# Reading a nanobody interface, mutation by mutation

The target, a Pseudomonadota extracellular solute-binding protein: MPEAITPNWLGVDVYSTVLAYRADKFKDNGPKSWADFWDVKKFPGRRCLRRSPLDTLEQALLADGVPLDKLYPLDVDRAFKSLDKIKPHINIWWTSGAQAMQAIQSGDVDMISTWNGRAQAAKDGGAPVTIVWNQGLYSIEGWGIPKGTPRADAAKQFVRFCADAKRQALLTRTLAYGPTNKKAFETISKERATLLPTAPDNIRDMKLPSPQWWEANRQKVTERFNSWIIS

The starting binder, a nanobody: QVKLQESGGGLVQPGESLTLSCAVSVRLFDFHRLGWYRQAPGKQREMVASITIIGITNYLDSVKGRFTVSRDNTKNTVKLQMNSLKPEDTAIYYCNARFKDPGEYEDYWGQGTQVTVSS

A model of the two together, with the target as the first chain:
């Protein structure tokens, strides 16, 4: 991924926040966008969102019709107006990945915003969960080398070594390592390719949030969200 | 709910071998790291062996060359092969699965299985 490599940062992991729903409730006719998730008449059911402004403001704007390519800078007032519309219909505001997974896995909720790894784990545990990649928000986790770091060359060398191993795992490419690695990668490749946020069919409909916008705005937006959620 | 269940512990003589097995209720690929910890009476729990989703292993120095951690993704099991067992290996052994969430980790633990190596 070209966006995973910069002079002072190397991306090592990709994950996403996605819409997911219970197929035993909706079959193939569940919500397929955040506008659908906001449409309580067309898609009745118990709803779950993250108790955080991160990803949630983007989802609220997408639900209000903001195109993916025009999300940033976020219109915060518009996002909160959109959140006001859905707030009475949210049954659980989750605070941990474990809580999110439990909520959709147990059937306490019928549709959810969650990290893709947690939705997949619920599905792997036997719950009839469908993951919707459309309008997902993907994130790249990586290692940063602060400017002025002593021995920056050694730190960069170590980060590149780690990234190469993780990059191969993330891309699920077939590599001729050893029988153990080949067996592990073959099993991973057959199931993992369609389940990764980096799969071409999955990532093409997703958006990378602006880390610059969030760095500049996170504290103020979080304070507003925390006041808003309890009002 | 993620559940981990260990098996294969028991009483053995020095120099013998044991295989511990851990059944995991979800796919192993959902976890960043899988592994084994142990806790002897009066001591803190310590990491014995770990294996990542791409097969990178790490071992406590005192067990290197004697213990081997492995994973079977088809059966959703994690195994610890323990060879050349010593009395100092006596402990409760715990299976661990570490889930990576953005910006944090969450650990899941089994109930433990006793390994006793007679002196």
């Amino acid at each position: 991924m070209p966006e995973a490599i910069t002079p002072n940062w190397l991306g090592v992991d990709v994950y996403s926040t996605v819409l997911a729903y219970r197929a035993d409730k909706f079959k193939d006719n569940g919500p397929k966008s955040w506008a659908d998730f906001w449409d309580v008449k067309k898609f009745p059911g118990r709803r779950c969102l993250r108790r955080s402004p991160l990803d949630t403001l983007e989802q609220a704007l997408l639900a209000d019709g903001v195109p993916l390519d025009k999300l940033y800078p976020l219109d915060v007032d518009r996002a909160f107006k959109s959140l006001d519309k859905i707030k009475p219909h949210i049954n659980i505001w989750w605070t941990s990945g474990a809580q999110a997974m439990q909520a959709i896995q147990s059937g306490d909720v019928d549709m959810i915003s969650t990290w893709n790894g947690r939705a997949q784990a619920a599905k792997d545990g036997g719950a009839p969960v469908t993951i919707v990649w459309n309008q997902g928000l993907y994130s790249i986790e990586g290692w940063g080398i602060p400017k002025g770091t002593p021995r920056a060359d050694a730190a960069k060398q170590f980060v590149r070594f780690c990234a190469d191993a993780k990059r191969q795992a993330l891309l699920t490419r077939t590599l001729a390592y050893g029988p153990t690695n080949k067996k592990a990668f073959e099993t991973i490749s057959k199931e993992r390719a369609t389940l990764l946020p980096t799969a071409p069919d999955n990532i093409r409909d997703m958006k990378l949030p602006s880390p610059q916008w969030w760095e500049a705005n996170r504290q103020k937006v979080t304070e507003r969200f925390n006041s808003w959620i309890i009002s | 709910q993620v559940k981990l269940q260990e098996s294969g512990g028991g009483l053995v003589q020095p120099g013998e071998s044991l295989t511990l097995s851990c059944a995991v209720s979800v796919r192993l690929f959902d976890f960043h790291r899988l592994g084994w910890y142990r806790q002897a009476p009066g001591k803190q729990r310590e990491m014995v062996a770990s294996i990542t989703i791409i097969g990178i292993t790490n071992y406590l120095d005192s067990v290197k060359g004697r213990f081997t951690v492995s994973r079977d993704n088809t059966k959703n099991t994690v195994k610890l092969q323990m060879n050349s067992l010593k009395p100092e290996d006596t402990a409760i052994y715990y299976c661990n699965a570490r889930f990576k969430d953005p910006g944090e980790y969450e650990d899941y633990w089994g109930q433990g299985t006793q390994v006793t190596v007679s002196s």

Both chains are numbered sequentially, without antibody numbering. The target's site includes strand residues D13, Y15, W115 and E141, helical R118, A121 and D124, and loop residue I188. The binder reaches it mainly through its CDR1 and CDR3 loops.

Nothing here is measured: every structure and binding effect is a model's prediction. Each design mutates the parent, meaning the best binder so far.

## Design 1

Imagine the starting binder with V26N, F29Y and I54A: how would its affinity compare? It is predicted to be far higher, and this design becomes the parent.

In CDR1, V26 only grazes the target, whereas N26's amide hydrogen-bonds to the backbone of target A121. F29 rests on target I188, Y29 on target R192. CDR2 position 54 has no lasting contact either way. The pose shifts, bringing binder E106 against target A98. The new hydrogen bond plausibly helps, but no mutation is tested alone.

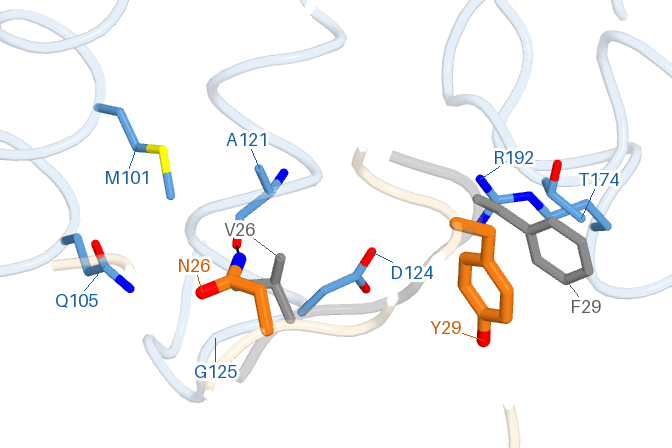
F29Y and V26N near target A121 and R192, with old side chains gray, new ones orange and target residues blue. The close-ups each come from a single predicted structure, whose polar contacts are dashed; only those that persist from model to model count as bonds in the text.

## Design 2

May I ask whether Y29Q, H32Y and D101K loosen the binder's hold? Yes, the predicted hold is greatly reduced.

No reliable pose emerges. In the parent, H32 makes no regular contact, but CDR3's D101 lies against target W115 and forms a salt bridge with target R118. Lysine would put positive charge beside that arginine, a likely cost alongside losing Y29's ring.

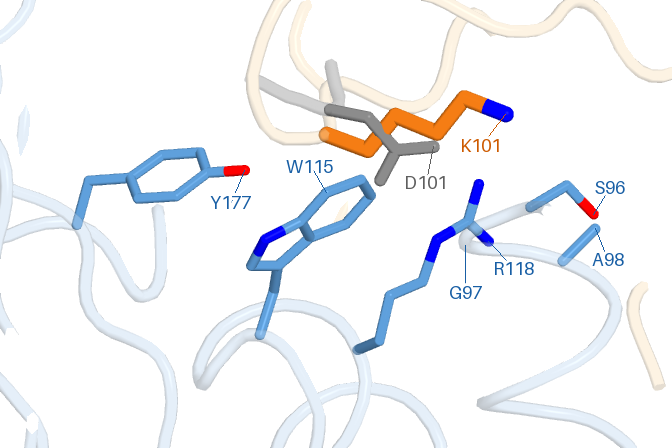
D101K overlaid on the parent's pose, near target W115 and R118.

## Design 3

Is the binder worse after R27K and I56E? No, it is predicted to bind better, and both mutations are kept.

K27 lies against target D124 just as arginine does, preserving positive charge beside an acid. CDR2 position 56 stays off the interface. The contacts do not explain the gain.

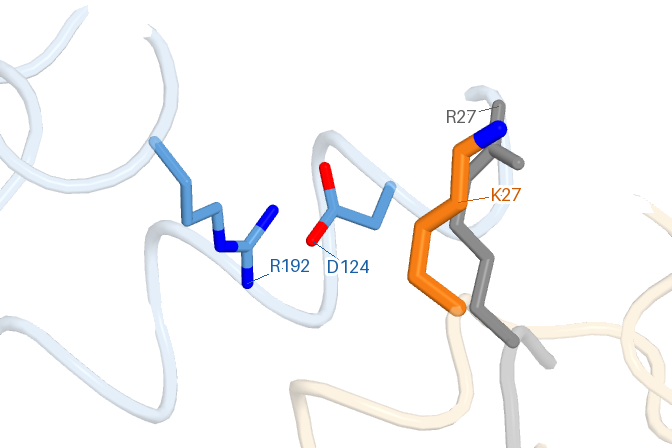
R27K near target D124 and R192.

## Design 4

Would one anticipate weaker binding from Y108I? No, the prediction is better binding, so this becomes the parent.

CDR3's Y108 hydrogen-bonds to target R118, while isoleucine makes no sustained contact. The pose adjusts: binder F99 trades target G117 for M101, and binder K100 loses its salt bridge to target E141 but pairs with target D13. Perhaps the smaller side chain lets the loop settle more favorably.

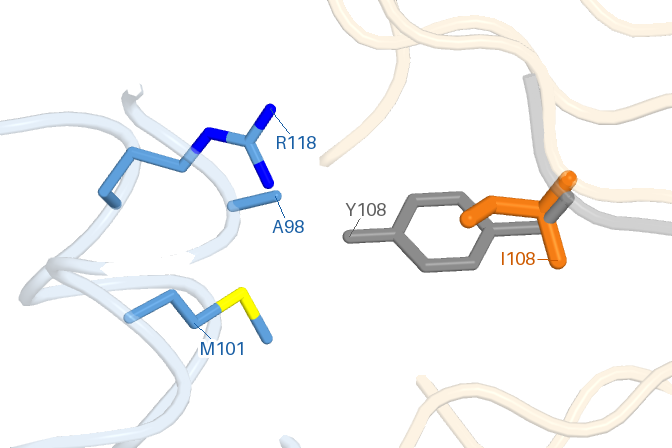
Y108I near target A98, M101 and R118.

## Design 5

True or false: a variant with K27R and Y29F binds about as well as the parent? False, its predicted binding is far worse.

In the parent, K27 meets target D124 and Y29 now rests on target I188. Restoring both starting residues leaves no dependable pose. Arginine works in design 1, so suspicion falls on the missing tyrosine hydroxyl, though the contacts reveal no role for it.

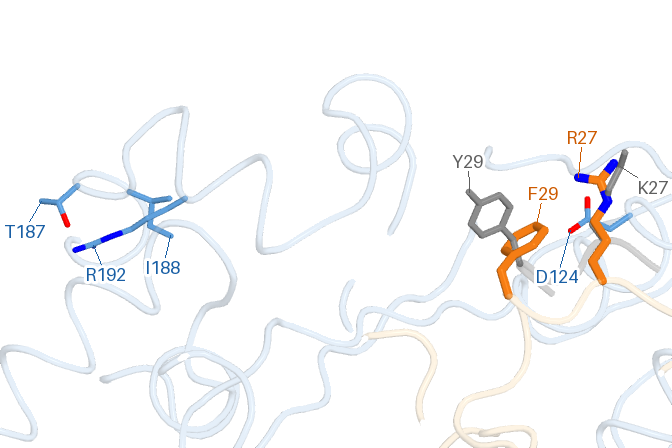
Y29F and K27R near target D124, I188 and R192.

## Design 6

Are Y29L, K100L and D101S likely to strengthen binding? No, they are expected to weaken it greatly.

The binder cannot be placed with confidence. Neutral leucine and serine cannot reproduce the CDR3 salt bridges to target D13 and R118, and CDR1 also loses the ring that covers target I188.

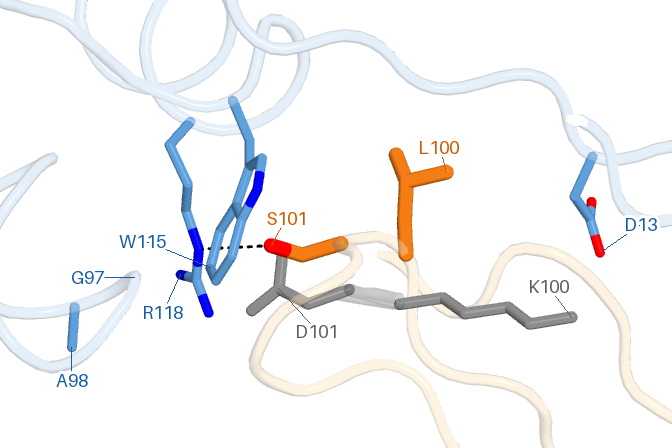
D101S and K100L near target D13, W115 and R118.

## Design 7

Suppose the parent gains D30L and P102W: what happens to affinity? The predicted affinity falls sharply.

In CDR1, L30 removes the like-charge pairing of D30 with target D124 and touches target Q120 and A121. In CDR3, P102 nestles against target Y15 and W115; tryptophan keeps W115 but exchanges Y15 for S139. The pose moves, and binder E106 leaves target A98. Tryptophan may be too bulky for this aromatic corner.

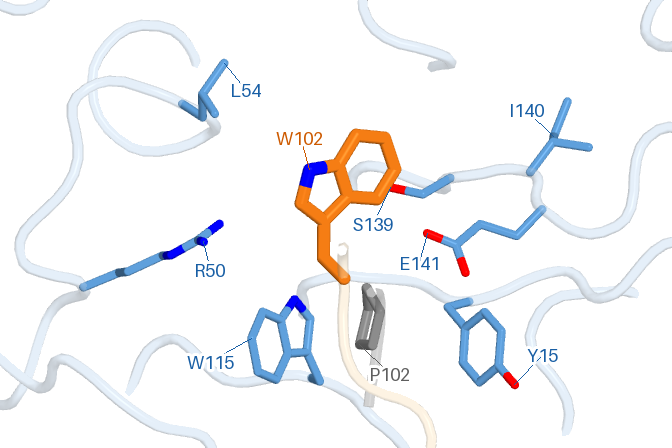
P102W near target Y15, W115 and S139.

## Design 8

Do Y29Q and E106W reduce the binder's grip? Yes, the modelled grip is much weaker.

In a shifted pose, Q29 leaves target I188 for R192, adding a backbone hydrogen bond. CDR3's W106 still touches target A98 but cannot replace glutamate's salt bridge to target R118. The new bond apparently fails to offset these losses.

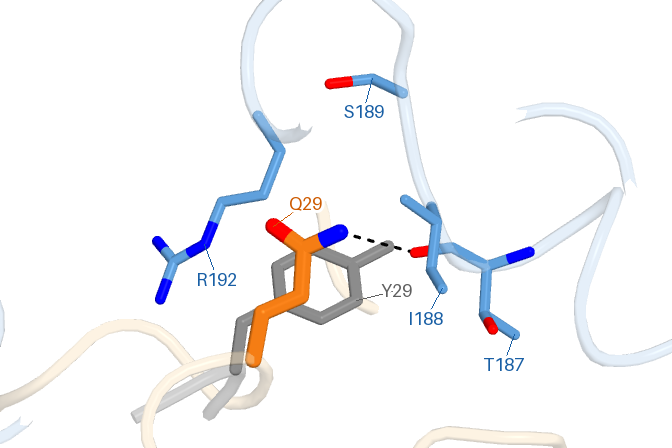
Y29Q near target I188 and R192.

## Design 9

Do I53N, K100R and P102Y make a worse binder? Yes, a far worse one in the prediction.

No trustworthy pose is found. I53 in CDR2 has no consistent target contact, and R100 keeps the charge facing target D13. That suggests tyrosine may crowd proline's place against target Y15 and W115, although any of the three could contribute.

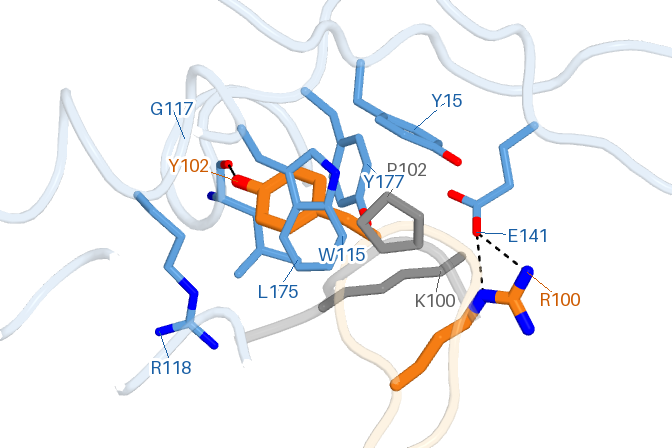
P102Y and K100R near target Y15, W115 and E141.

## Design 10

Should we anticipate poorer binding with D30I, A54P and D101S? Yes, much poorer binding is predicted.

The pose becomes uncertain. I30 would relieve repulsion with target D124, but S101 forfeits the salt bridge to target R118. Proline might also distort CDR2, where A54 only brushes target A184.

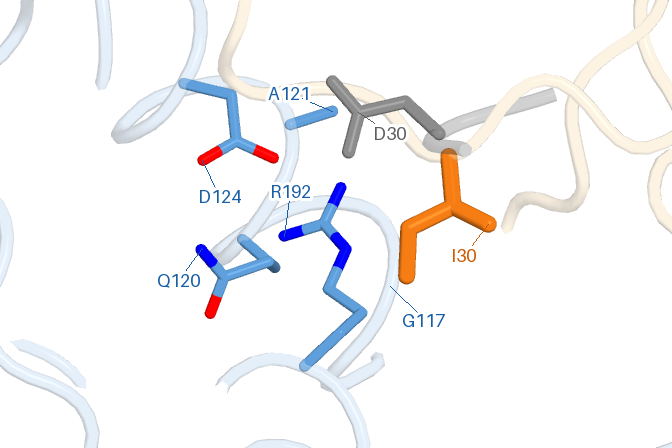
D30I overlaid on the parent's pose, near target A121 and D124.

## Design 11

Is it true that F99Y, P102L and G103F leave binding about equal? No, the variant is computed to bind far worse.

It has no convincing pose. In the parent, F99 fits against target M101, R118 and A121, P102 meets the target's aromatic pair, and G103's backbone hydrogen-bonds to target E141. Enlarging all three probably overfills the space around CDR3.

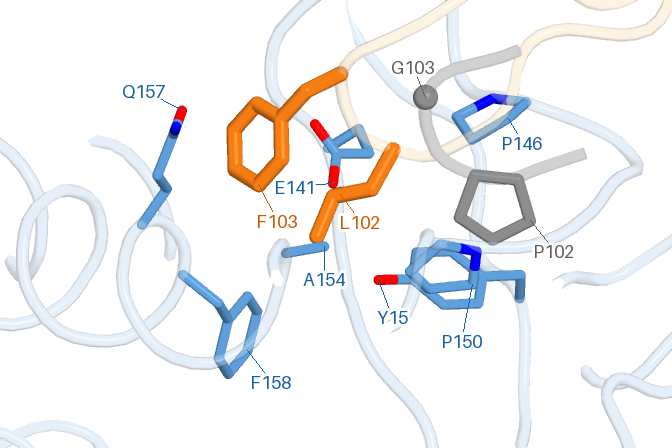
P102L and G103F with target Y15 and E141.

## Design 12

Would N26G, D30T and E106L strengthen binding? No, a large loss is predicted.

The binder's placement is unresolved. Glycine lacks the amide that bonds to target A121, leucine cannot pair with target R118, and threonine changes the surface facing target D124. Both loops probably lose anchors.

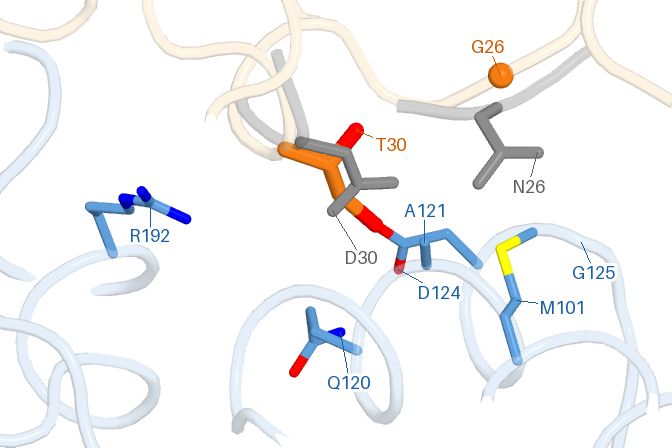
D30T and N26G near target A121 and D124.

## Design 13

Picture the parent with D30S, I53M and E106D: how does affinity compare? It is predicted to be far lower.

Yet the shifted pose looks attractive: S30 hydrogen-bonds to target D124, M53 reaches target T174, and binder N26 bonds to target G125's backbone. The shorter D106 retains the salt bridge to target R118 but loses target A98. That loss may matter, but the contacts do not explain so large a drop.

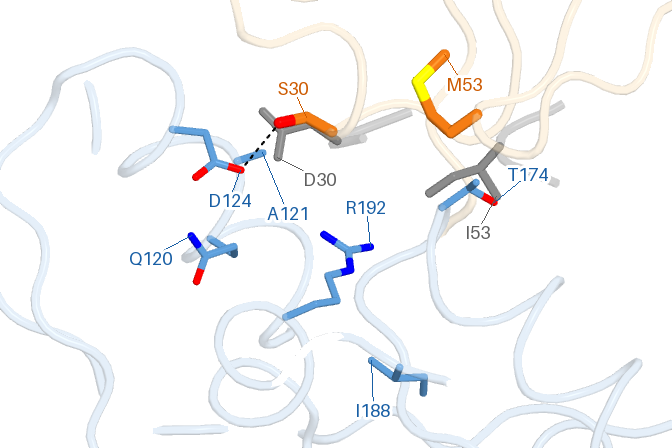
D30S and I53M near target A121, D124 and T174.

## Design 14

Might Y29V, D101V and E104F reduce the hold? Yes, the expected hold is far weaker.

No pose stands out as reliable. V101 cannot pair with target R118, and V29 offers target I188 less surface than tyrosine. F104 adds bulk where CDR3's glutamate merely skims target S96 and G97.

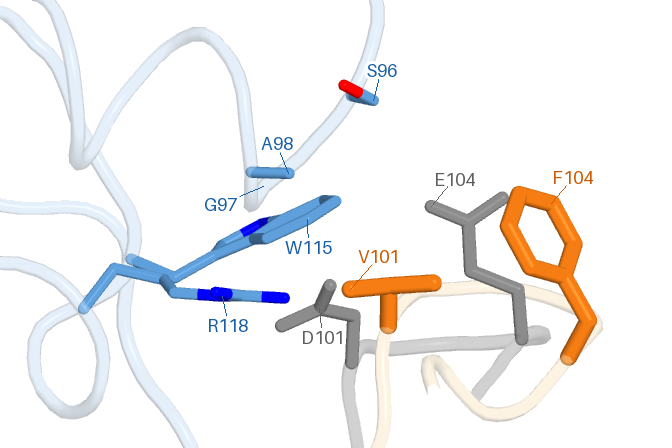
D101V and E104F overlaid on the parent's pose, near target S96, G97 and R118.

## Design 15

Is the binder worse for K27G, I53A and K100P? Yes, predicted binding is much worse.

The pose is again doubtful. Position 53 lies off the parent's interface, but the two lysines face target D124 and D13. Removing both charges probably hurts, and proline may also bend CDR3.

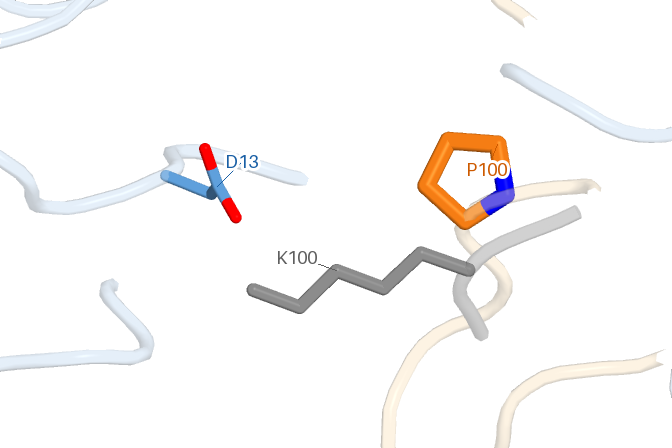
K100P overlaid on the parent's pose, near target D13.

## Design 16

Would one expect Y29V, A54V and F99I to bind less well? Yes, plainly weaker binding is predicted.

V29 keeps target I188 and adds a backbone hydrogen bond to target R192, V54 grazes target F185, and binder K27 gains a salt bridge with target D124. However, I99 touches only target R118, losing M101 and A121. Phenylalanine's broad ring may span that patch better.

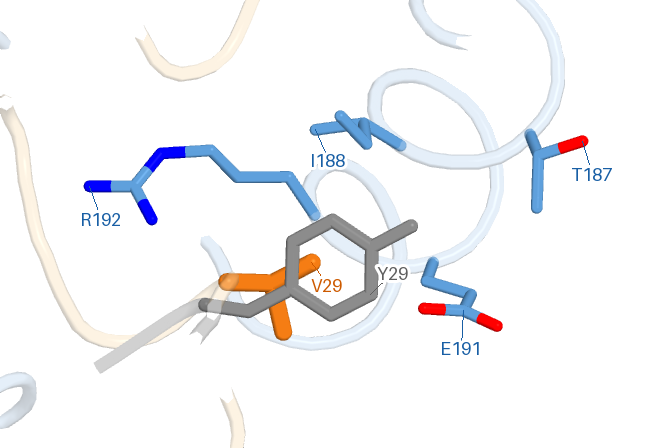
Y29V near target I188 and R192.

## Design 17

True or false: D101K and P102A leave binding unchanged? False, it is predicted to be far weaker.

No credible pose remains. Lysine would likely repel target R118, while alanine gives up proline's rigidity and some of its surface against target Y15 and W115.

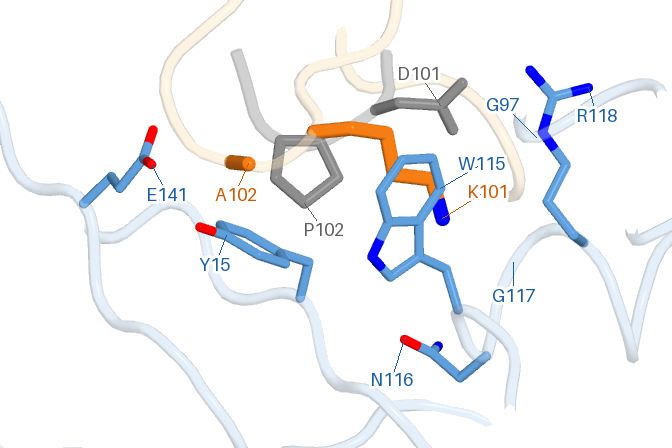
D101K and P102A near target Y15, W115 and R118.

## What the target wants

Design 4 is the best overall, carrying V26N, R27K, F29Y, I54A, I56E and Y108I. It has a confidently modelled interface and far better predicted binding than the start.

Its sequence: QVKLQESGGGLVQPGESLTLSCAVSNKLYDFHRLGWYRQAPGKQREMVASITIAGETNYLDSVKGRFTVSRDNTKNTVKLQMNSLKPEDTAIYYCNARFKDPGEYEDIWGQGTQVTVSS

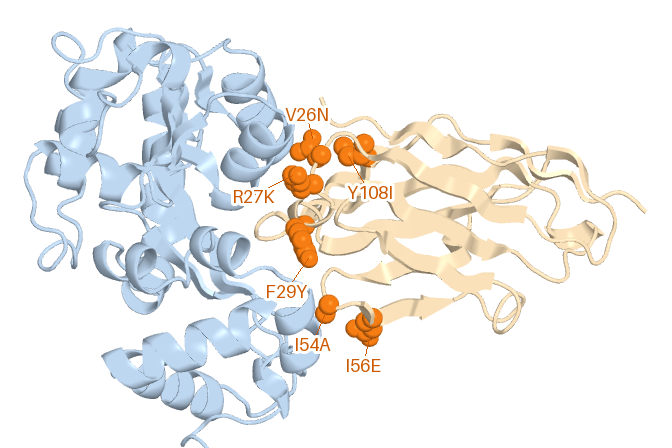
The final complex, with the target pale blue, the binder pale orange and side chains that differ from the start as orange spheres.

In the binder's CDR3, the predictions favor acids at 101 and 106 flanking target R118, and lysine at 100 facing target D13. They also favor phenylalanine at 99 across target M101 and A121, compact proline at 102 against target Y15 and W115, and glycine at 103 bonding to target E141. At 108, isoleucine beats tyrosine despite making no lasting contact.

In CDR1, they favor asparagine at 26 for target A121's backbone, lysine at 27 beside target D124, and tyrosine at 29 on target I188. D30 sits near a like charge, yet no design replacing it improves. Framework Q1 adds hydrogen bonds to target Q102 and Q105.

The predictions argue against removing CDR3's charges, adding bulk at 102 or 103, and assuming that extra contacts bring a gain. Only Y108I is tested alone, so the other preferences are inferences from grouped mutations and the modelled contacts.